Learning a Nanobody Interface One Mutation at a Time: Variants Against a PqqD Family Protein

The target is a PqqD family protein from Bacteria, and its sequence, which may be one domain of the full protein, is: MPEIDNKFRPISNDNILFKPLSDGAILFEPDSEVVHTLNPSAAYIWIHCDGNHTISDIITLIKKNFSEFELQPKDAVNSIIKEFQALGLVSSE
The binder is a nanobody, numbered like the target sequentially along the chain shown, and its starting sequence is: DVQLQESGGGLVQAGGSLRLSCAASGSISSLIDSGWWRQAPGKEREFVARIHLLYGPELADSVKGRFTISIDSAENTLALQMNRLKPEDTAVYYCFARDGTEYWGQGTQVTVSS

Structure prediction before any mutation:
Amino acid sequence: MPEIDNKFRPISNDNILFKPLSDGAILFEPDSEVVHTLNPSAAYIWIHCDGNHTISDIITLIKKNFSEFELQPKDAVNSIIKEFQALGLVSSE
Amino acid sequence: DVQLQESGGGLVQAGGSLRLSCAASGSISSLIDSGWWRQAPGKEREFVARIHLLYGPELADSVKGRFTISIDSAENTLALQMNRLKPEDTAVYYCFARDGTEYWGQGTQVTVSS
Repeated sequence: MPEIDNKFRPISNDNILFKPLSDGAILFEPDSEVVHTLNPSAAYIWIHCDGNHTISDIITLIKKNFSEFELQPKDAVNSIIKEFQALGLVSSE
Repeated sequence: DVQLQESGGGLVQAGGSLRLSCAASGSISSLIDSGWWRQAPGKEREFVARIHLLYGPELADSVKGRFTISIDSAENTLALQMNRLKPEDTAVYYCFARDGTEYWGQGTQVTVSS
């Protein structure tokens, strides 16, 4: 499995369509017609998967903006990004 | 490996409430999903509720508006609040989690009498 480290800068794939919602977001994969209805924290992480933020940057941001992450932010962010990678939605720069 | 242990099952009158808890040996917040399935005698195991890492909570249509699923990160537990219970809710309730590997608890009996 690919290793996630704090120097890794995740990049969302260009062909994924993004629609923000009042409580999260929708990602649409046009080729496979798969829809992902993201919760608010996953949507927040997604918009920072732009090639300009390290995992550390994202952990800091999620900690400031989502109180449920105060205790275990590193594990949660790593797991979300790993799942994005496993689904083929995010890659490394 | 994640080990799961359910608690909170029991006997309750129709219209009553129960709260199930599932203690996990690993960080529950890093699991791909975690939730509850149930199995009544003579029936297939059926989905009740889950919290997905990316997608959030999902409940089966049969329990929407009556059951609530939540994670207590400080206690590292998954909870199922069951309100307005019906005899049809009688089943063994299993805690479920996944992180690439599937983990199941041993189950806790919920019995709803008329």
The structures here are modelled, and the effects on binding are predicted by scoring those modelled interfaces; nothing has been measured.

The first variant carries Y55Q, in the binder's second CDR loop (CDR2). In the starting design, which is the current lead, Tyr55 hydrogen-bonds to the target's His36 and packs against His36 and Leu38, both on a strand. With glutamine there, the variant is predicted to bind far worse, and the starting design remains the current lead. The modelling gives no reliable placement for Gln55. Glutamine is polar enough to hydrogen-bond but has no aromatic ring, so the lost ring is a likely part of the problem.

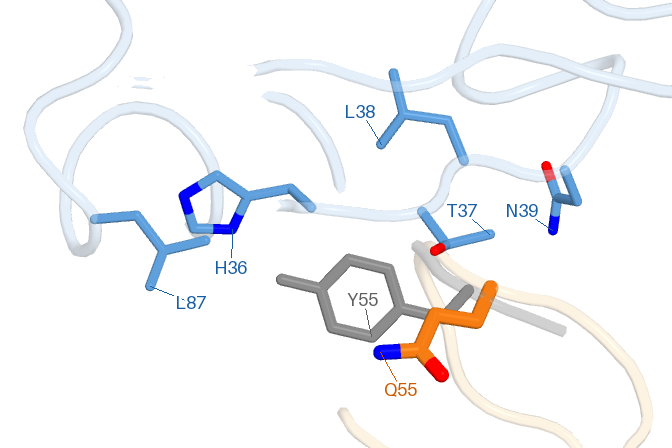
Close-up of Y55Q, with the old side chain in gray, the new one in orange and the target's residues, including His36, Leu38 and Asn39, in blue. In every panel, a dashed line is a polar contact in that particular model; some don't hold up in repeat predictions, and the text doesn't count them.

The next variant pairs two CDR2 mutations, L53I/L54H. In the current lead, the backbone of Leu53 hydrogen-bonds to the target's Asn39, and its side chain packs on Ser79 and Ile80. The backbone of Leu54 makes two hydrogen bonds to Asn39, one of them to that residue's own backbone, while its side chain rests on helix residues Ile80, Glu83 and Phe84. The pair is predicted to bind far worse, so neither mutation is kept. No dependable position emerges for either new residue. Polar histidine is probably a poor match for the greasy surface of Ile80 and Phe84, though the pair cannot show how much each mutation contributes.

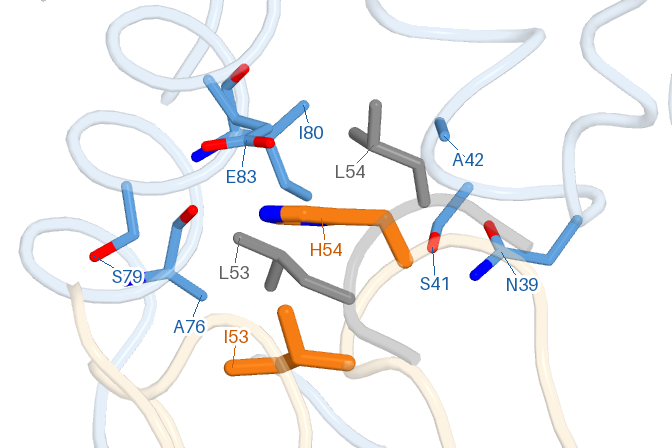
Close-up of L53I/L54H laid onto the earlier design's pose, with target residues including Asn39, Ser79, Ile80 and Glu83.

I32H/L54H keeps the histidine at 54 and joins it to a change in the first CDR loop (CDR1). In the current lead, Ile32 makes only light contact with the target's Glu83, while Leu54 has the Asn39 hydrogen bonds and the helix packing just described. This variant, too, is predicted to bind far worse, and the lead does not change. Neither histidine can be placed with confidence. Again a polar ring replaces an aliphatic side chain near Ile80 and Phe84, which is a plausible cause, but the share belonging to I32H stays unknown.

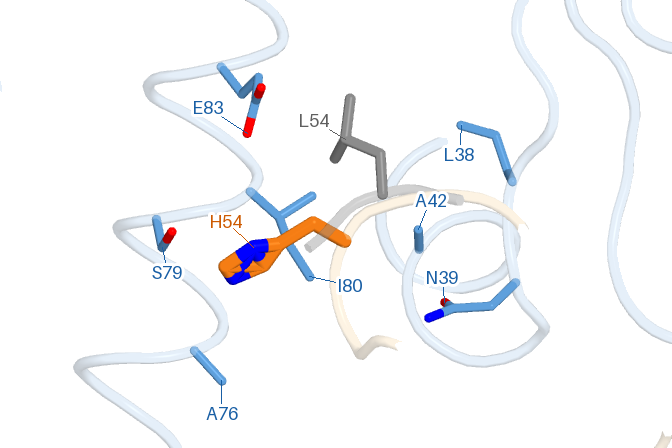
Close-up of L54H, with target residues including Asn39, Ala42, Ile80 and Glu83.

In L54F/G56N, position 54 stays hydrophobic but receives an aromatic ring, and Gly56, further along CDR2, gains a side chain. Leu54 is the residue packed on the target's Ile80, Glu83 and Phe84; Gly56 just grazes Asn39. The prediction is far worse binding than the current lead, which stays in place. The model does not settle on a trustworthy arrangement for Phe54 or Asn56. Phenylalanine is bulkier than leucine and may not fit the same space, but the added side chain at 56 could equally be at fault.

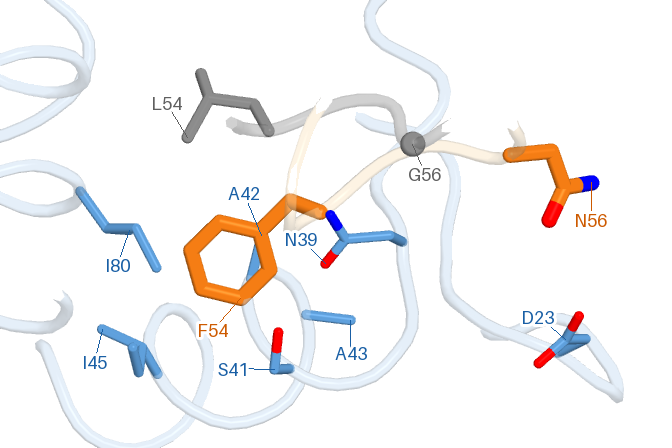
Close-up of L54F/G56N laid onto the earlier design's pose, with target residues including Asn39, Ala42 and Ile80.

P57I/E58D moves to the end of CDR2, where neither Pro57 nor Glu58 has a steady contact with the target. This variant is predicted to bind far better than the starting design and becomes the current lead, so both mutations are carried forward. Ile57 and Asp58 still do not touch the target steadily; the changes lie elsewhere. Ser27 gains a hydrogen bond to the target's Asp75, Ser29 now packs on Gln72, and framework residue Ser73 packs on Leu71. In exchange, Ser30 no longer packs on Asp75, Leu53 no longer packs on Ser79, and Leu54 keeps only its backbone-to-backbone hydrogen bond with Asn39. Losing proline, which restricts the backbone, may let the loop settle differently, but the contacts do not account for so large a gain, nor do they say which mutation matters.

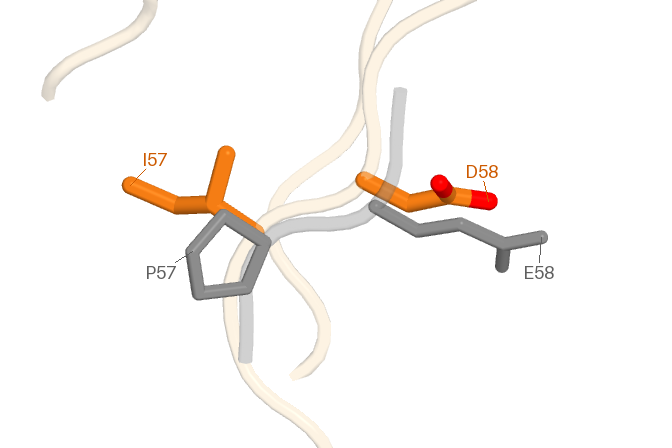
Close-up of P57I/E58D, where no target residue is close enough to be drawn.

L31I exchanges one aliphatic residue for another of the same size in CDR1. Leu31 has only a glancing contact with the target's Ser79. Even so, the variant is predicted to bind far worse than the current lead, and leucine stays. The modelling yields no firm position for Ile31. Size and polarity are matched, leaving the different branching of the side chain as the obvious candidate, but so light a contact does not explain so large a loss.

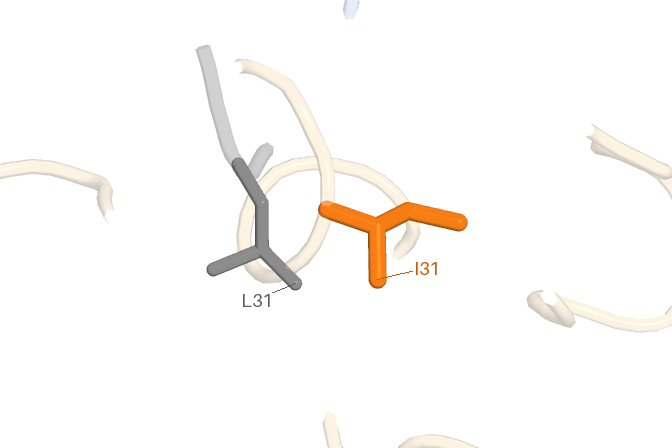
Close-up of L31I laid onto the earlier design's pose, where no target residue is close enough to be drawn.

S29F/G56Y puts an aromatic residue at one position in CDR1 and another in CDR2. Ser29 hydrogen-bonds to the target's Gln72 and packs on Gln72, Asp75 and Ala76; Gly56 only brushes Asn39. The two mutations together are predicted to bind far worse, and the current lead is unchanged. Neither ring finds a position that can be relied on. Phenylalanine's side chain cannot hydrogen-bond to Gln72 as serine does, which may explain part of the loss, though the tyrosine at 56 is not ruled out.

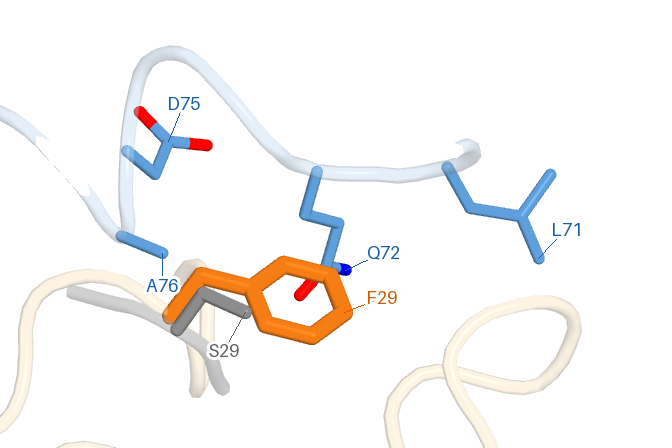
Close-up of S29F laid onto the earlier design's pose, with target residues Leu71, Gln72, Asp75 and Ala76.

S30L replaces a small polar residue in CDR1 with a larger, greasy one. In the current lead, the backbone of Ser30 hydrogen-bonds to the target's Ser79. Predicted binding is far worse, so Ser30 is retained. No credible contacts can be assigned to Leu30. Leucine still has a backbone that could make the bond, so the likelier trouble is its bulky nonpolar side chain in a spot near polar Asp75 and Ser79.

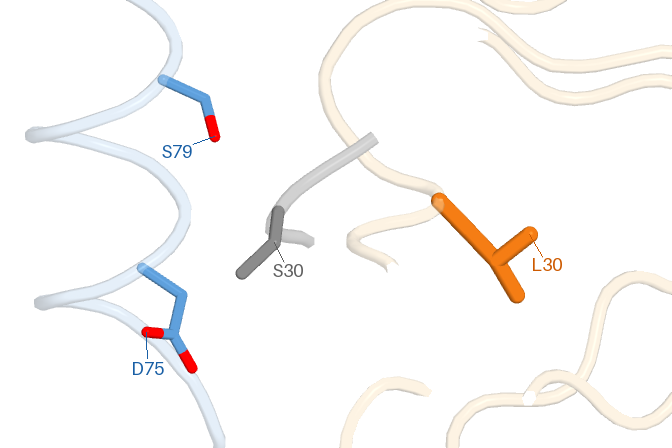
Close-up of S30L laid onto the earlier design's pose, with target residues Asp75 and Ser79.

L53I/Y55H changes two CDR2 residues that flank position 54. Leu53 now packs on the target's Ala76 and Ile80 while its backbone hydrogen-bonds to Asn39, and Tyr55 hydrogen-bonds to His36 and packs on His36 and Leu38. The variant is predicted to bind far worse than the current lead, which holds. Where Ile53 and His55 would sit remains unclear in the model. Histidine is aromatic but smaller than tyrosine and lacks its hydroxyl, so it may not replace both kinds of contact; the part played by L53I cannot be separated.

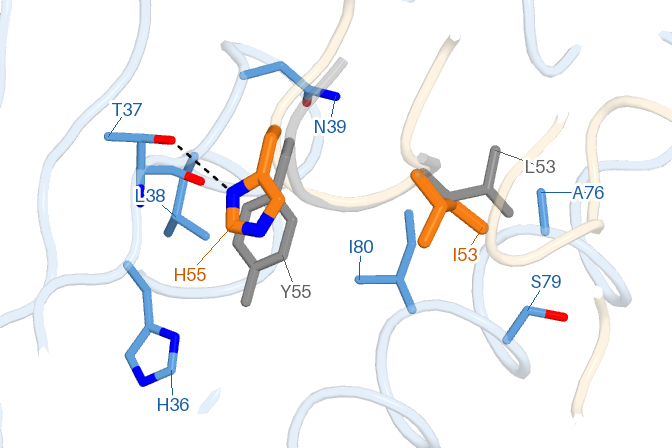
Close-up of L53I/Y55H, with target residues including His36, Leu38, Asn39, Ala76 and Ile80.

S27A/S29E alters two serines in CDR1. Ser27 hydrogen-bonds to the target's Gln72 and Asp75, and Ser29 hydrogen-bonds to Gln72 while packing on Gln72, Asp75 and Ala76. Together the mutations are predicted to bind far worse, and both serines stay in the lead. Here the new contacts can be read: Ala27 has only a faint contact with Gln72, and Glu29 packs on Gln72 alone, with all the serines' side-chain hydrogen bonds gone. Alanine has no hydroxyl to offer, and glutamate brings negative charge towards Asp75, so either change could be harmful.

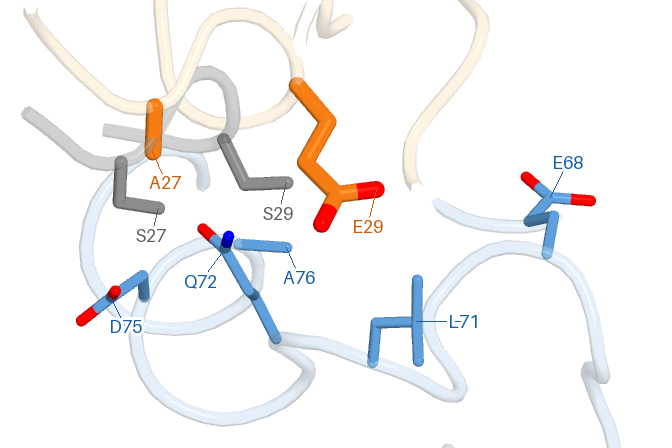
Close-up of S27A/S29E, with target residues including Leu71, Gln72, Asp75 and Ala76.

I32Y/L53Y introduces two tyrosines facing the target's helix. In the current lead, Ile32 packs on Ile80 and Glu83, and Leu53 packs on Ala76 and Ile80 with its backbone bonded to Asn39. The prediction is far worse binding, and neither tyrosine is adopted. The model cannot place them convincingly. Two large rings in place of compact aliphatic side chains may simply crowd the helix, but this variant does not reveal which one matters more.

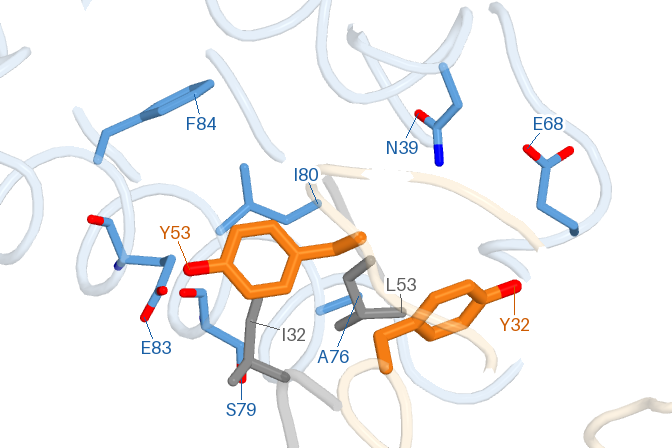
Close-up of I32Y/L53Y laid onto the earlier design's pose, with target residues including Asn39, Ala76, Ile80 and Glu83.

L53Y tests one of those tyrosines by itself. Leu53 has the same role as before: packing on the target's Ala76 and Ile80, plus a backbone hydrogen bond to Asn39. Alone, the mutation is still predicted to bind far worse than the current lead, so leucine remains. Tyr53 has no reliable modelled position. Tyrosine's greater size is the likely difficulty. The result shows that L53Y is harmful without any help from I32Y, whose own effect stays open.

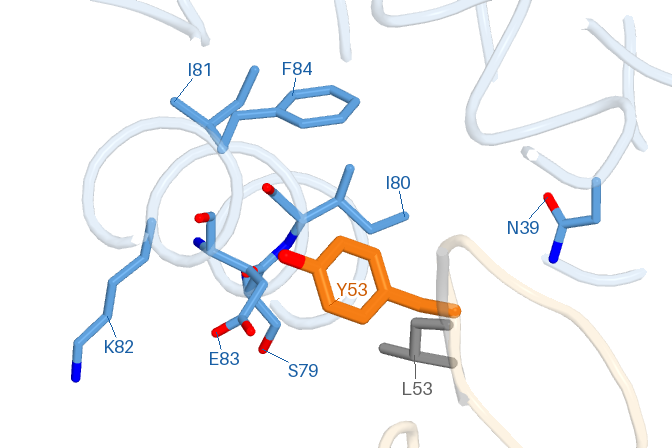
Close-up of L53Y laid onto the earlier design's pose, with target residues including Asn39, Ser79, Ile80 and Glu83.

I28T trades a hydrophobic CDR1 residue for a smaller polar one. Ile28 touches the target's Gln72 only lightly. The variant is nevertheless predicted to bind far worse, leaving the current lead as it is. Thr28 cannot be positioned with any assurance. The loss of hydrophobic character may matter, but the slight contact with Gln72 does not explain an effect this large.

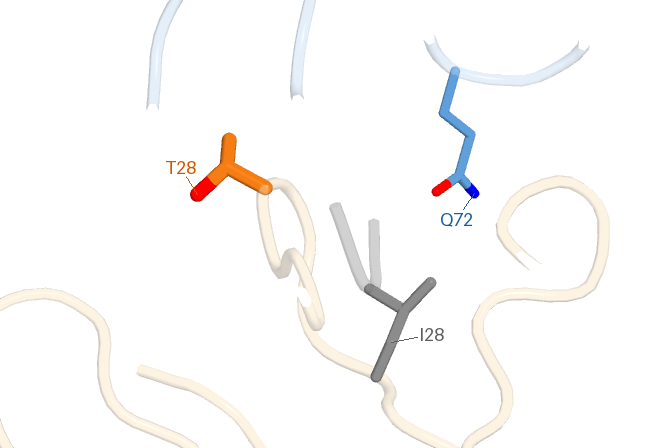
Close-up of I28T laid onto the earlier design's pose, with target residue Gln72.

L54S returns to the centre of CDR2. Leu54 packs on the target's Ile80, Glu83 and Phe84 and keeps a backbone-to-backbone hydrogen bond with Asn39. With serine, predicted binding is far worse, and the lead keeps its leucine. No sound placement is found for Ser54. Serine has a backbone too, but its side chain is small and polar, so it can offer little hydrophobic cover to Ile80 and Phe84.

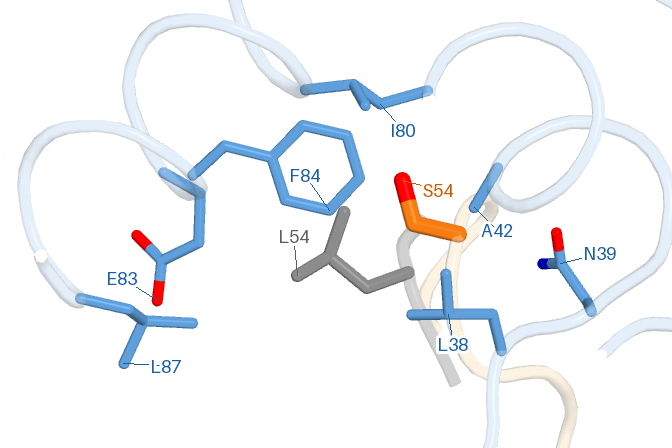
Close-up of L54S laid onto the earlier design's pose, with target residues including Asn39, Ile80, Glu83 and Phe84.

Y55S/G56H makes one CDR2 side chain much smaller and its neighbour much larger. Tyr55 hydrogen-bonds to the target's His36 and packs on His36 and Leu38, whereas Gly56 has only a passing contact with Asn39. This variant is predicted to bind far worse than the current lead, and neither mutation goes forward. The modelled position of both new residues is too uncertain to interpret. Serine keeps a hydroxyl but loses the aromatic ring, a probable cost at 55, while the effect of His56 remains hidden within the pair.

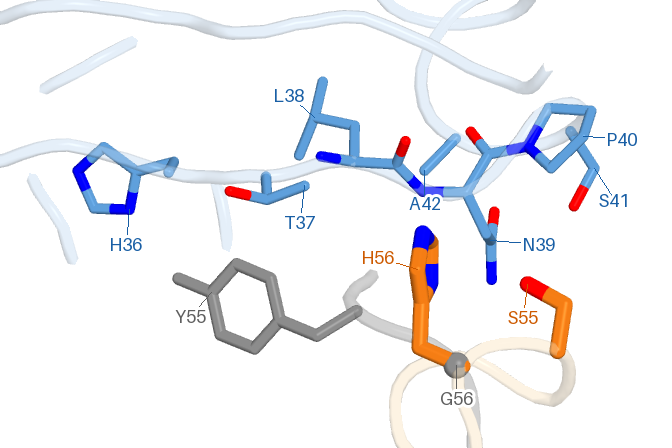
Close-up of Y55S/G56H laid onto the earlier design's pose, with target residues including His36, Leu38 and Asn39.

L31M revisits CDR1 position 31, where Leu31 lightly meets the target's Ser79, with a flexible, unbranched hydrophobic residue. It is predicted to bind far worse, and Leu31 stays. Met31 makes no steady contact with the target, and the surroundings shift. Leu53 regains packing on Ser79 and Leu54 a second backbone hydrogen bond to Asn39, but Ser27 loses its bond to Asp75, Ser29 its packing on Gln72, and Ser73 its packing on Leu71. Those three losses undo the gains that arrived with P57I/E58D. Why a change at 31 should do this is not evident from the contacts.

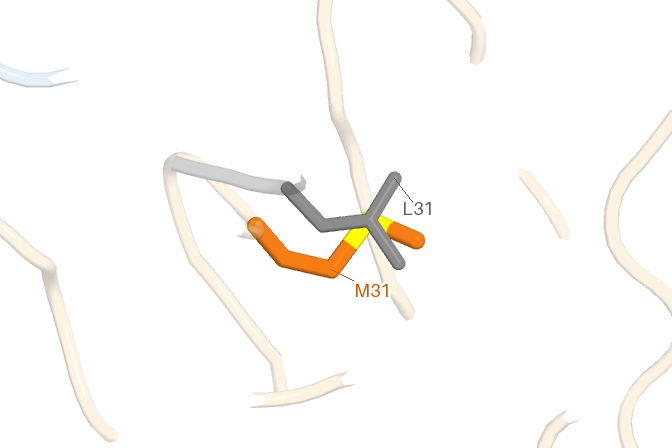
Close-up of L31M, where no target residue is close enough to be drawn.

L54I keeps position 54 aliphatic and the same size, changing only the branching. Leu54 packs on the target's Ile80, Glu83 and Phe84, with its backbone-to-backbone hydrogen bond to Asn39. The variant is predicted to bind better than the current lead and replaces it, so L54I joins P57I/E58D. Ile54 keeps all of those contacts, adds packing on Ala42, and makes a second backbone hydrogen bond to Asn39; Tyr55, meanwhile, no longer packs on Leu38. The likely reason is that isoleucine preserves the hydrophobic character while its shape reaches slightly more of the surface.

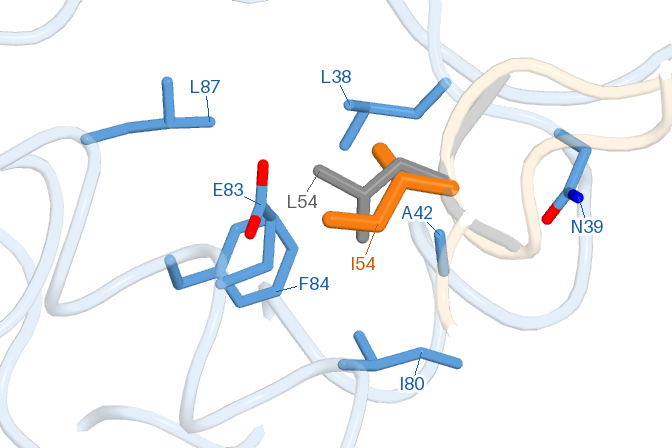
Close-up of L54I, with target residues including Asn39, Ala42, Ile80, Glu83 and Phe84.

H52N sits at the start of the same CDR2 stretch. His52 comes only lightly into contact with the target's Asn39 and Glu83. Changing it to asparagine is predicted to bind far worse, and the current lead keeps its histidine. Asn52 gets no dependable placement. Histidine can carry a positive charge and asparagine cannot, which might matter beside acidic Glu83, but contacts this light leave the size of the effect largely unexplained.

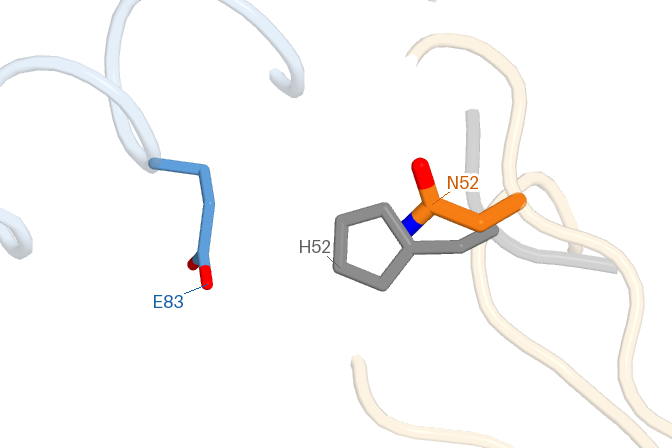
Close-up of H52N laid onto the earlier design's pose, with target residue Glu83.

Y55W exchanges one aromatic residue for a larger one. In the current lead, Tyr55 hydrogen-bonds to the target's His36 and packs on it. The variant is predicted to bind far worse, and tyrosine keeps its place. Trp55 actually packs more widely, on His36, Leu38 and Leu87, but the hydrogen bond to His36 is gone. Elsewhere Ser30 gains packing on Asp75, while Ser27 loses its hydrogen bond to Asp75 and Ser29 its packing on Gln72 and Asp75. More hydrophobic contact apparently does not make up for the lost polar ones.

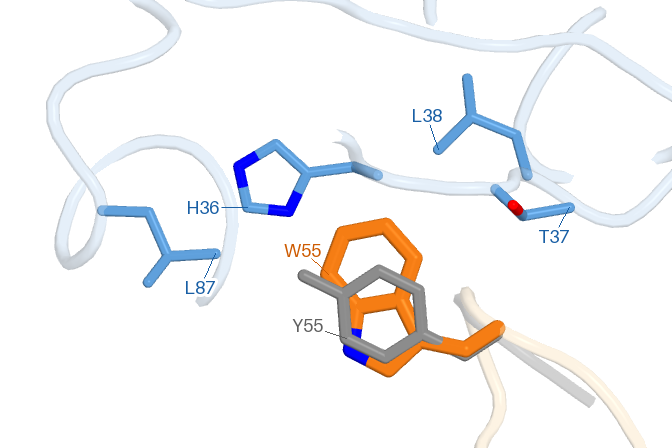
Close-up of Y55W, with target residues His36, Thr37, Leu38 and Leu87.

The best design overall is therefore the one carrying L54I, P57I and E58D, predicted to bind far better than the starting design, and its sequence is: DVQLQESGGGLVQAGGSLRLSCAASGSISSLIDSGWWRQAPGKEREFVARIHLIYGIDLADSVKGRFTISIDSAENTLALQMNRLKPEDTAVYYCFARDGTEYWGQGTQVTVSS

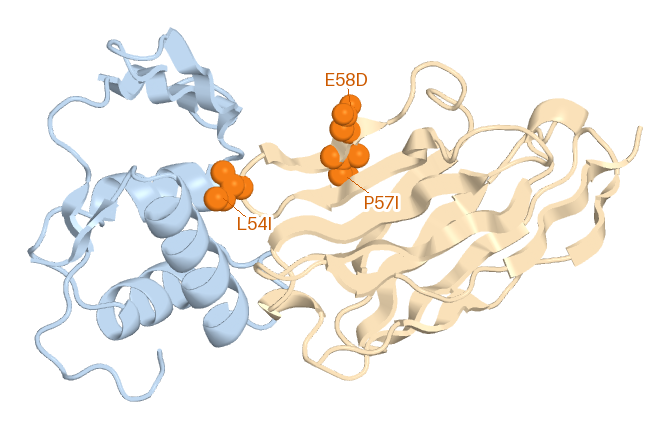
The whole final complex, with the target in pale blue, the binder in pale orange and the side chains that differ from the start as orange spheres.

What does this target want from a binder? The predictions favor a CDR2 loop with an aliphatic centre. Position 54 should be hydrophobic and compact, to cover Ile80 and Phe84 on the target's helix: isoleucine is preferred to leucine, serine fails alone, and histidine and phenylalanine fail only in combinations. Leucine is the safe choice at 53, where tyrosine fails alone; isoleucine was tried only alongside other mutations, so its own effect is unknown.

Position 55 calls for tyrosine, which combines an aromatic ring with a hydrogen bond to His36. Glutamine lacks the ring, tryptophan loses the bond, and both fail alone. Histidine and serine also fail there, though in company.

In CDR1, the predictions favor small, hydroxyl-bearing serines at 27, 29 and 30, facing the polar patch of Gln72, Asp75 and Ser79. Leucine at 30 is harmful alone; the evidence at 27 and 29 comes from pairs. Bulk, and negative charge near Asp75, are best avoided.

Light contact does not mean freedom to change. Ile28, Leu31 and His52 barely meet the target, yet every replacement tried there is predicted to be far worse. Ile32 and Gly56 are also best left alone, although they were changed only in pairs. Conversely, the paired change at 57 and 58 helps greatly without touching the target, so loop residues behind the interface deserve attention.

Finally, some contacts in the final model were never tested by mutation: Arg98 in the third CDR loop forms a salt bridge with Glu83, and framework residues Ile71 and Ser73 meet Leu71 and the backbone of Glu70. Keeping them is the cautious choice.